# Recognition of an Enterococcus VRR-NUC domain protein by a nanobody

Target, a VRR-NUC domain-containing protein from Enterococcus: MILEKDVESYFKKQIEKKGAWCPKWESPGTRGVPDRLVFLPEGRITVVEMKRPKGGVVSKSQKKIAEKLRDLGHSVWHCYSKEEADWLINTFEEMGWLQ

Starting nanobody, numbered sequentially along the chain: QVQLQESGGGLVQAGGSLRLSCAASERTSSRRMEGWFRQGPGKEREFAAAIFGSKNKLYYADSVKGRFTISRDNDKNTVYLQMNSLKPDDTAVYYCAAEVLERDKYSRSFWVDYYWGQGTQVTVSS

Backbone model:
């Protein structure tokens, strides 16, 4: 079993090699924000949830934040494994968000 | 909605082989991942194998690499998992899964939906 922090570190390393910047998103006054902001070339920004929801249940605050982001036109992505990290980065490449 | 139906599970002796099939109710070009996950007794569901992207990149869990082969028949809209050299530790319910990239027409946001089959039991006896 791969530790959650190993997946997050892997994703950050791999996507930053492709010209992104992937800082941790911390918001002490707001519950349920995704773990990572991803600043992409050409002024694009997206967000990635790096943690598996506890017991498979998405909290009400997580759902509310995701809905707000989507209503504003932002995508919320999930990344729980190194395989999913690779898949997500490939998706960004196919969408033209990475070169 | 995409519906996924697994078949091909059963009881097999260690060292044996099985081929699982996953038929999808409809074809969609927005499908990013098609693959297999499994859940053994008392364990969490874990990744086994997947085909990803327009270039059909293949992914395997270390525990099955070299023994399992994933493939796709686009004409039949079906994904296969050929499982060779089966071990008792491969005993699990095997779930077909598809990752679909969705886009909201109005907000233009993207999200990923996952669709799951109901599972097929594979039991490997020693």
């Amino acid at each position: 079993m791969i530790l959650e922090k190993d997946v997050e570190s892997y994703f950050k390393k791999q996507i930053e090699k492709k010209g992104a910047w992937c800082p941790k998103w911390e918001s002490p006054g707001t519950r349920g924000v995704p773990d990572r902001l991803v600043f992409l070339p050409e002024g694009r920004i997206t967000v990635v949830e790096m943690k598996r929801p506890k017991g498979g249940v998405v909290s009400k605050s997580q759902k509310k934040i995701a809905e707000k982001l989507r209503d504003l036109g932002h995508s919320v992505w999930h990344c729980y494994s190194k395989e999913e990290a690779d898949w997500l980065i490939n998706t960004f490449e196919e969408m033209g968000w990475l070169q | 909605q995409v519906q996924l139906q697994e078949s091909g599970g059963g009881l097999v002796q260690a060292g044996g082989s099985l081929r699982l099939s996953c038929a999808a109710s409809e074809r969609t070009s927005s499908r990013r991942m098609e693959g297999w996950f499994r859940q053994g007794p008392g364990k969490e569901r874990e990744f086994a194998a997947a085909i990803f992207g327009s270039k059909n990149k293949l992914y395997y869990a270390d525990s099955v690499k070299g023994r399992f082969t994933i493939s796709r028949d686009n004409d039949k809209n079906t994904v296969y998992l050929q499982m060779n050299s089966l071990k008792p530790d491969d005993t699990a319910v095997y779930y077909c899964a598809a990752e679909v990239l969705e886009r909201d027409k109005y907000s233009r946001s993207f999200w990923v939906d996952y669709y799951w089959g109901q599972g097929t039991q594979v039991t490997v006896s020693s």

Nothing was tested at the bench; all structures and effects on binding are a model's predictions.

## F52Y

The first replacement added a hydroxyl to the nanobody's F52, a CDR2 residue that rested against target W87 and N90. Predicted affinity fell. The mutant could not be placed reliably on the target, leaving the cause unclear, and the starting design remained the parent.

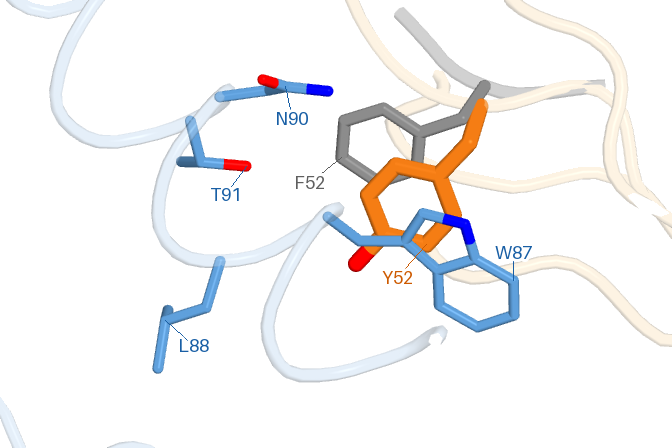
F52Y overlaid on the parent's pose near target W87 and N90, with the old side chain gray, the new one orange and target residues blue. These views use one predicted model apiece and draw its polar contacts as dashes; the text counts only contacts that most of the models share.

## S109F

S109 in CDR3 lay against target R70, G73 and H74. With phenylalanine there, the nanobody was predicted to bind more weakly. No dependable pose emerged, but a ring may be too bulky so close to the target's loop.

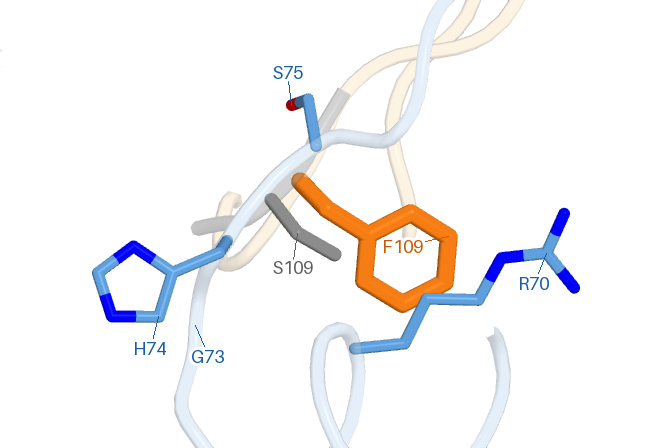
S109F beside target R70, G73 and H74.

## G53K and Y59K

Lysines replaced two CDR2 residues: G53, which grazed target E94, and Y59, which packed against target D86 and W87 and hydrogen-bonded to N90. This mutant was expected to be a weaker binder. Its placement was uncertain, and the two effects could not be separated.

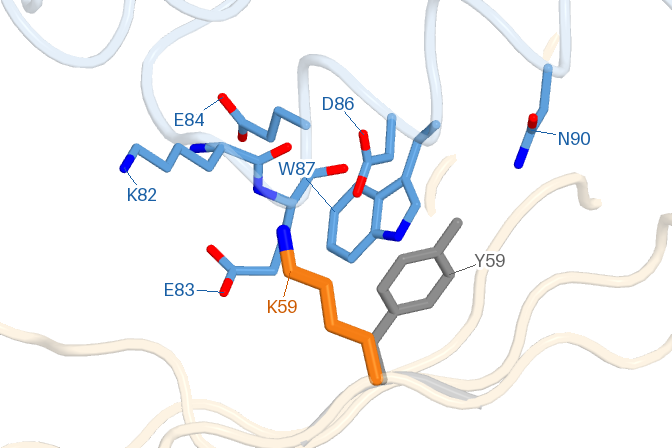
Y59K overlaid on the parent's pose near target E83, D86, W87 and N90.

## K57T and F110G

K57 in CDR2 only brushed target N90, whereas F110 in CDR3 packed against target W77, M95 and W97 and made a backbone hydrogen bond to S75. Together the replacements were predicted to destabilize the complex. The pose was unresolved; stripping a ring from that hydrophobic patch was a plausible cause, though not an isolated one.

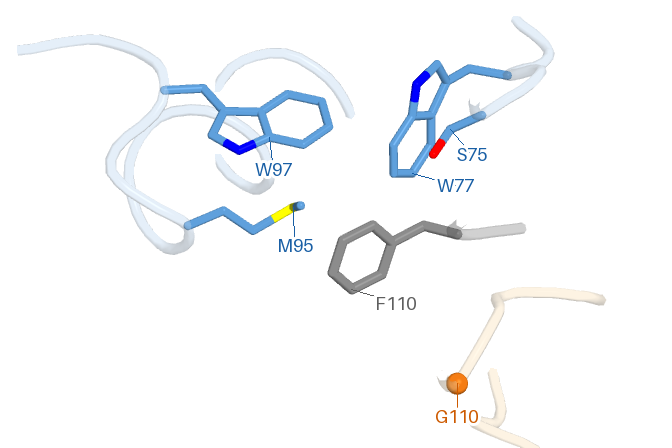
F110G overlaid on the parent's pose near target W77, M95 and W97.

## R32F and F110G

Here F110G was paired with replacement of R32 in CDR1, which formed a salt bridge with target E94. Predicted affinity fell, and no trustworthy pose was found. Losing the charge pair, the ring or both could have been responsible.

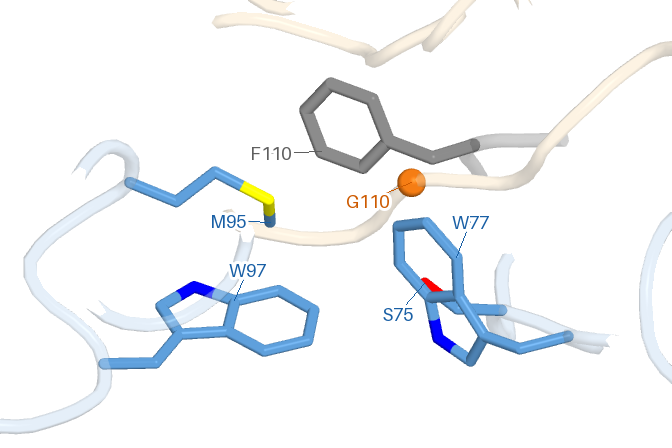
F110G beside target S75, W77, M95 and W97.

## G53D and Y114T

G53 and the CDR3 residue Y114 had only marginal contact with target E94 and E84, respectively. The double mutant was predicted to bind more weakly. Its geometry was uncertain, although an aspartate near E94 might have been repelled.

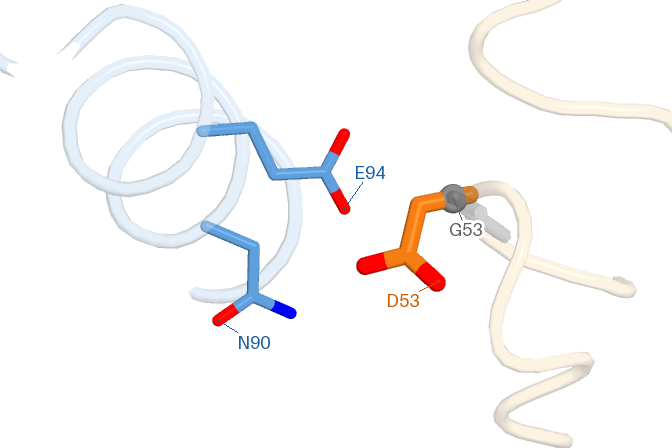
G53D overlaid on the parent's pose near target N90 and E94.

## Y59K, S107Q and S109Y

Y59K was combined with enlargement of two CDR3 serines: S107, hydrogen-bonded to the backbone of target R70, and S109, lying against target R70, G73 and H74. A weaker binder was expected. Crowding at the serine positions was one possibility, but the model offered no reliable arrangement to check.

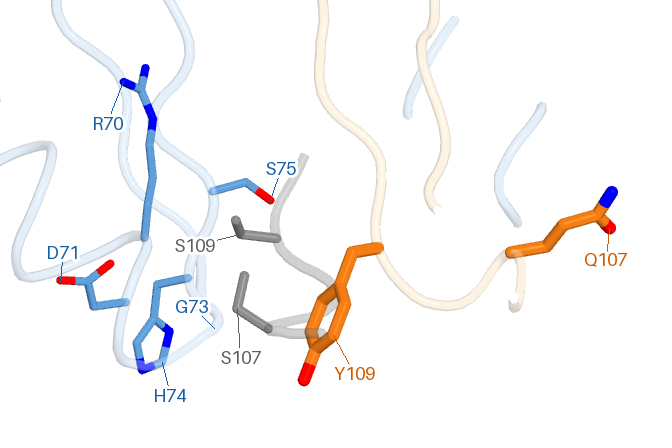
S109Y and S107Q overlaid on the parent's pose near target R70, D71 and G73.

## S54K and F110Y

S54 in CDR2 hydrogen-bonded to target E94 through both backbone and side chain, while F110 occupied the target's W77, M95 and W97 patch. Predicted affinity rose, and this mutant became the parent. K54 kept the backbone bond and packed against E94, while Y110 preserved the ring's contacts and the bond to S75. A positive charge may suit this acidic surface, but either replacement could have supplied the gain.

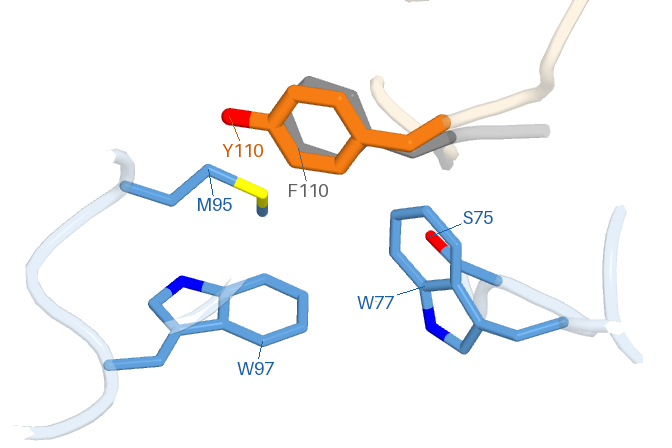
F110Y beside target S75, W77, M95 and W97.

## S107D

In the new parent, S107 made only glancing contact with target R70 and G73. Aspartate was predicted to destabilize the complex severely. No credible pose resulted; the carboxylate may have been unwelcome near the target's D71 and backbone carbonyls.

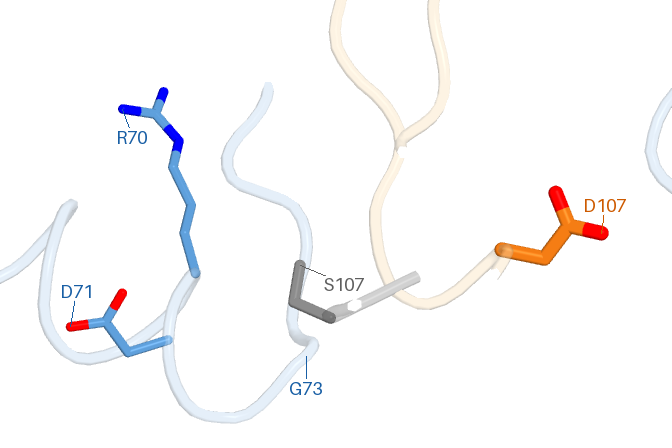
S107D overlaid on the parent's pose near target R70, D71 and G73.

## F52L

Leucine replaced the F52 ring that lay against target W87 and N90. The mutant was predicted to bind more weakly. L52 made no lasting contact and the nanobody shifted, losing R32's hydrogen bond to target T91, K54's packing on E94 and Y59's on W87. A flat ring here probably helped seat the binder on the helix.

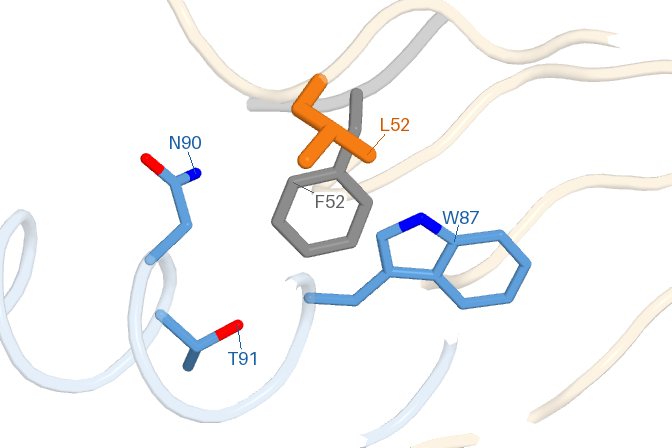
F52L beside target W87, N90 and T91.

## R32T, G53L and R108Y

R32 now hydrogen-bonded to target T91, G53 skimmed target N90 and E94, and R108 in CDR3 grazed target G73. Predicted affinity fell sharply. The new side chains hardly engaged the target, Y59 left target W87, and the binder's K57 approached the like-charged target K18. New contacts from framework F37 to target W87 and CDR3 E99 to target T91 evidently did not compensate.

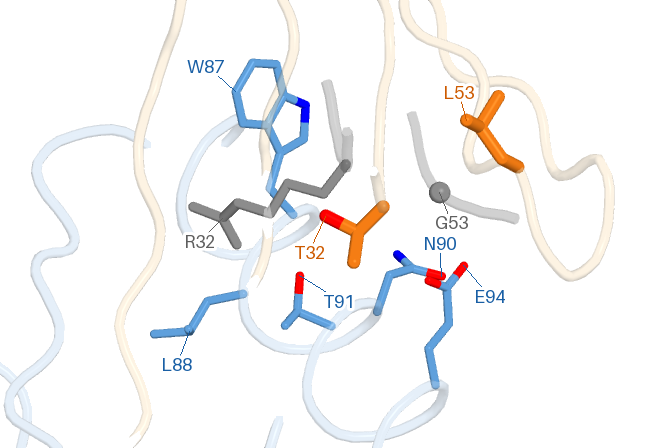
R32T and G53L beside target N90, T91 and E94.

## S109A

This replacement removed the hydroxyl from S109, which sat against target R70 and G73. The mutant was predicted to bind more tightly and was carried forward. A109 kept both contacts, and neighboring S107 gained packing against target D71. The site seemed to prefer a small nonpolar group, perhaps because it spared the cost of burying a hydroxyl.

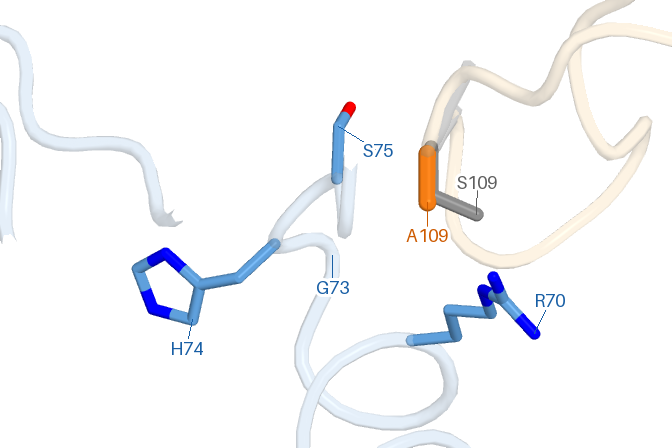
S109A beside target R70 and G73.

## Y59L and S107T

Y59 packed against target W87, and S107 touched target D71 while hydrogen-bonding to the R70 backbone. Replacing both was expected to give a much weaker binder. With the pose undetermined, neither the lost ring nor threonine's added methyl could be singled out.

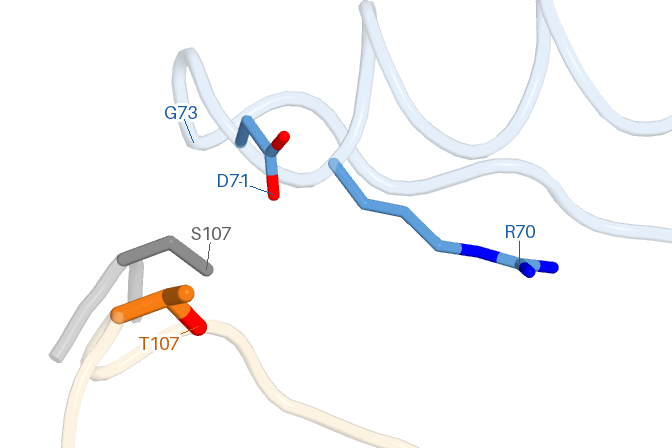
S107T overlaid on the parent's pose near target R70, D71 and G73.

## L101M

L101 in CDR3 leaned on target W77. With methionine, predicted affinity fell. M101 reached target T91 and M95 as well as W77, so the contacts did not explain the loss; its greater flexibility may have carried a cost.

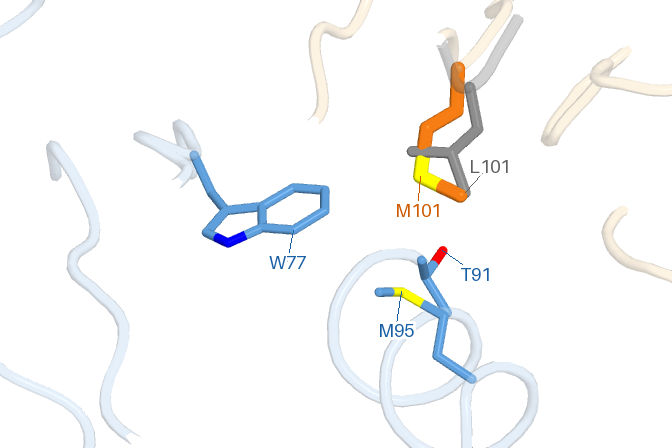
L101M beside target W77, T91 and M95.

## Y114R

Y114 in this parent scarcely reached target H78. Arginine was predicted to stabilize the complex, and the mutant became the parent. R114 formed a salt bridge with target E84, and the binder's E99 no longer sat close to that glutamate. Better charge matching was the likely reason.

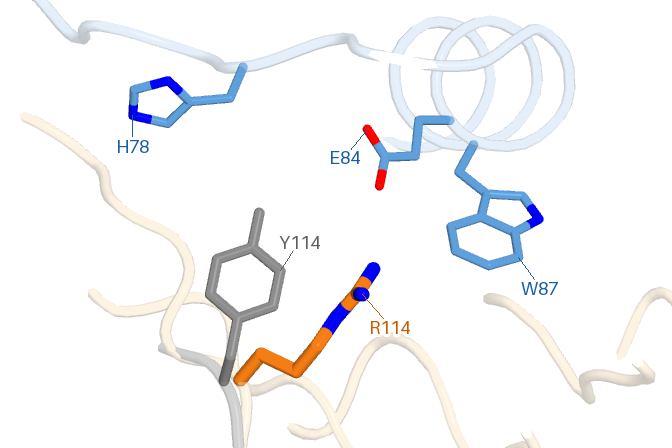
Y114R beside target H78, E84 and W87.

## F52Y, Y59K and W111Y

F52 rested on target W87 and N90, Y59 on target W87, and the CDR3 residue W111 on target R70. The triple mutant was expected to be a stronger binder and was adopted as the parent. Y52 extended its packing to target D86, while K59 formed a salt bridge with D86 and packed on E83. Y111 had no persistent contact. Elsewhere, K57 gained a hydrogen bond to target N90, R32 traded its bond to target T91 for packing, and E99 again neared target E84.

The new charge pair may have helped, but no replacement was isolated. F52Y and Y59K had both appeared in mutants with lower predicted affinity, so their effects may depend on the surrounding sequence.

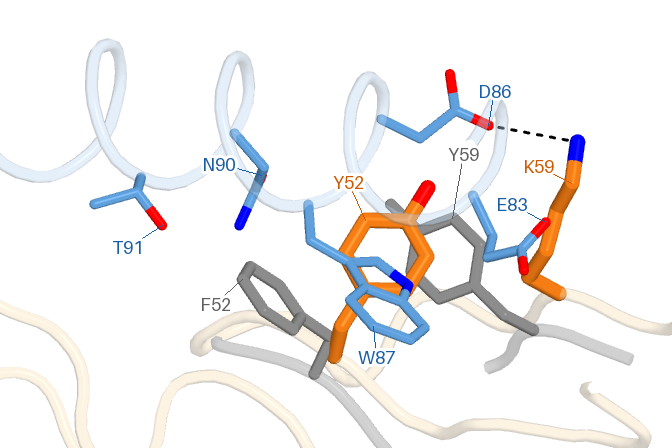
F52Y and Y59K beside target E83, D86, W87 and N90.

## R114Q

Neutral glutamine replaced R114, the salt-bridge partner of target E84. The mutant was predicted to bind far more weakly. Q114 had no stable contact, and packing was lost between R32 and target T91, Y52 and target D86, and E99 and target W87. The charge pair apparently helped steady the wider interface.

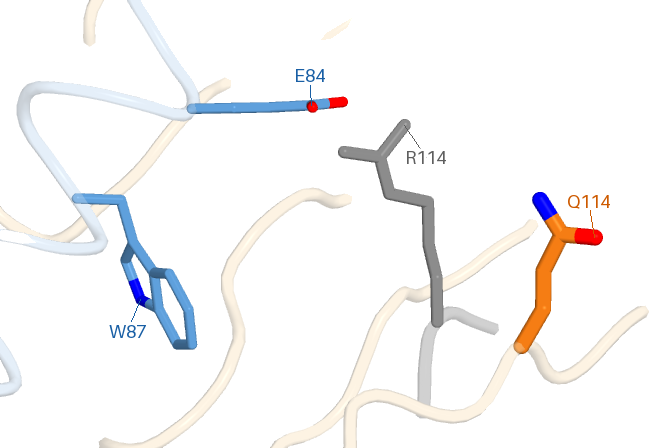
R114Q beside target E84 and W87.

## R32H, G53Y and Y110Q

R32 packed on target T91, G53 brushed target N90 and E94, and Y110 covered the target's W77, M95 and W97. Predicted affinity fell steeply. No convincing pose remained; a polar glutamine would suit that hydrophobic patch poorly, though the other replacements may have contributed.

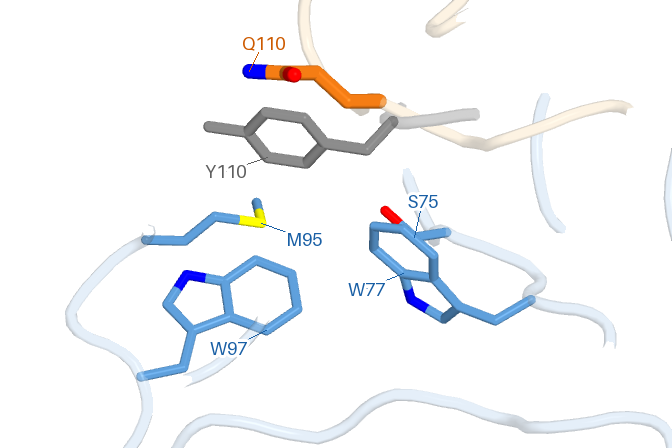
Y110Q beside target S75, W77, M95 and W97.

## What the predictions favor

The best design carried F52Y, S54K, Y59K, S109A, F110Y, W111Y and Y114R. It was predicted to bind far more tightly than the starting nanobody, with a confidently modelled interface.

Final sequence: QVQLQESGGGLVQAGGSLRLSCAASERTSSRRMEGWFRQGPGKEREFAAAIYGKKNKLKYADSVKGRFTISRDNDKNTVYLQMNSLKPDDTAVYYCAAEVLERDKYSRAYYVDRYWGQGTQVTVSS

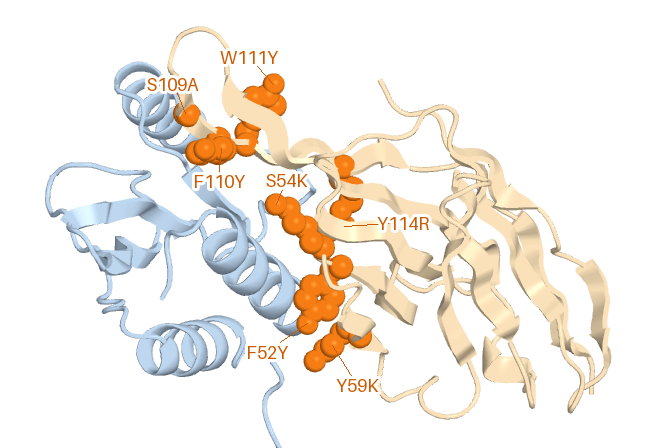
The final complex, with the target pale blue, the nanobody pale orange and side chains that differ from the start as orange spheres.

The predictions favor hydrophobic cover for two target patches. W87 was met by the binder's M33, F47, A50 and an aromatic residue at 52. The patch of W77, M95 and W97 took a ring at binder position 110, whose backbone bonded to target S75, supported by L101 and V112.

Along the target's acidic helix, the predictions favor positive side chains. The evidence was clearest for binder R114 opposite E84; K59 at D86 and K54 at E94 arrived only alongside other replacements. Near target R70 to G73, small binder residues did best: serine at 107 and alanine at 109.

The predictions argue against neutralizing binder position 114, leucine at 52, methionine at 101, aspartate at 107 and bulk at 109. Every mutant that replaced R32 or G53, or removed the ring at 110, also had lower predicted affinity, although none of those changes was tested alone.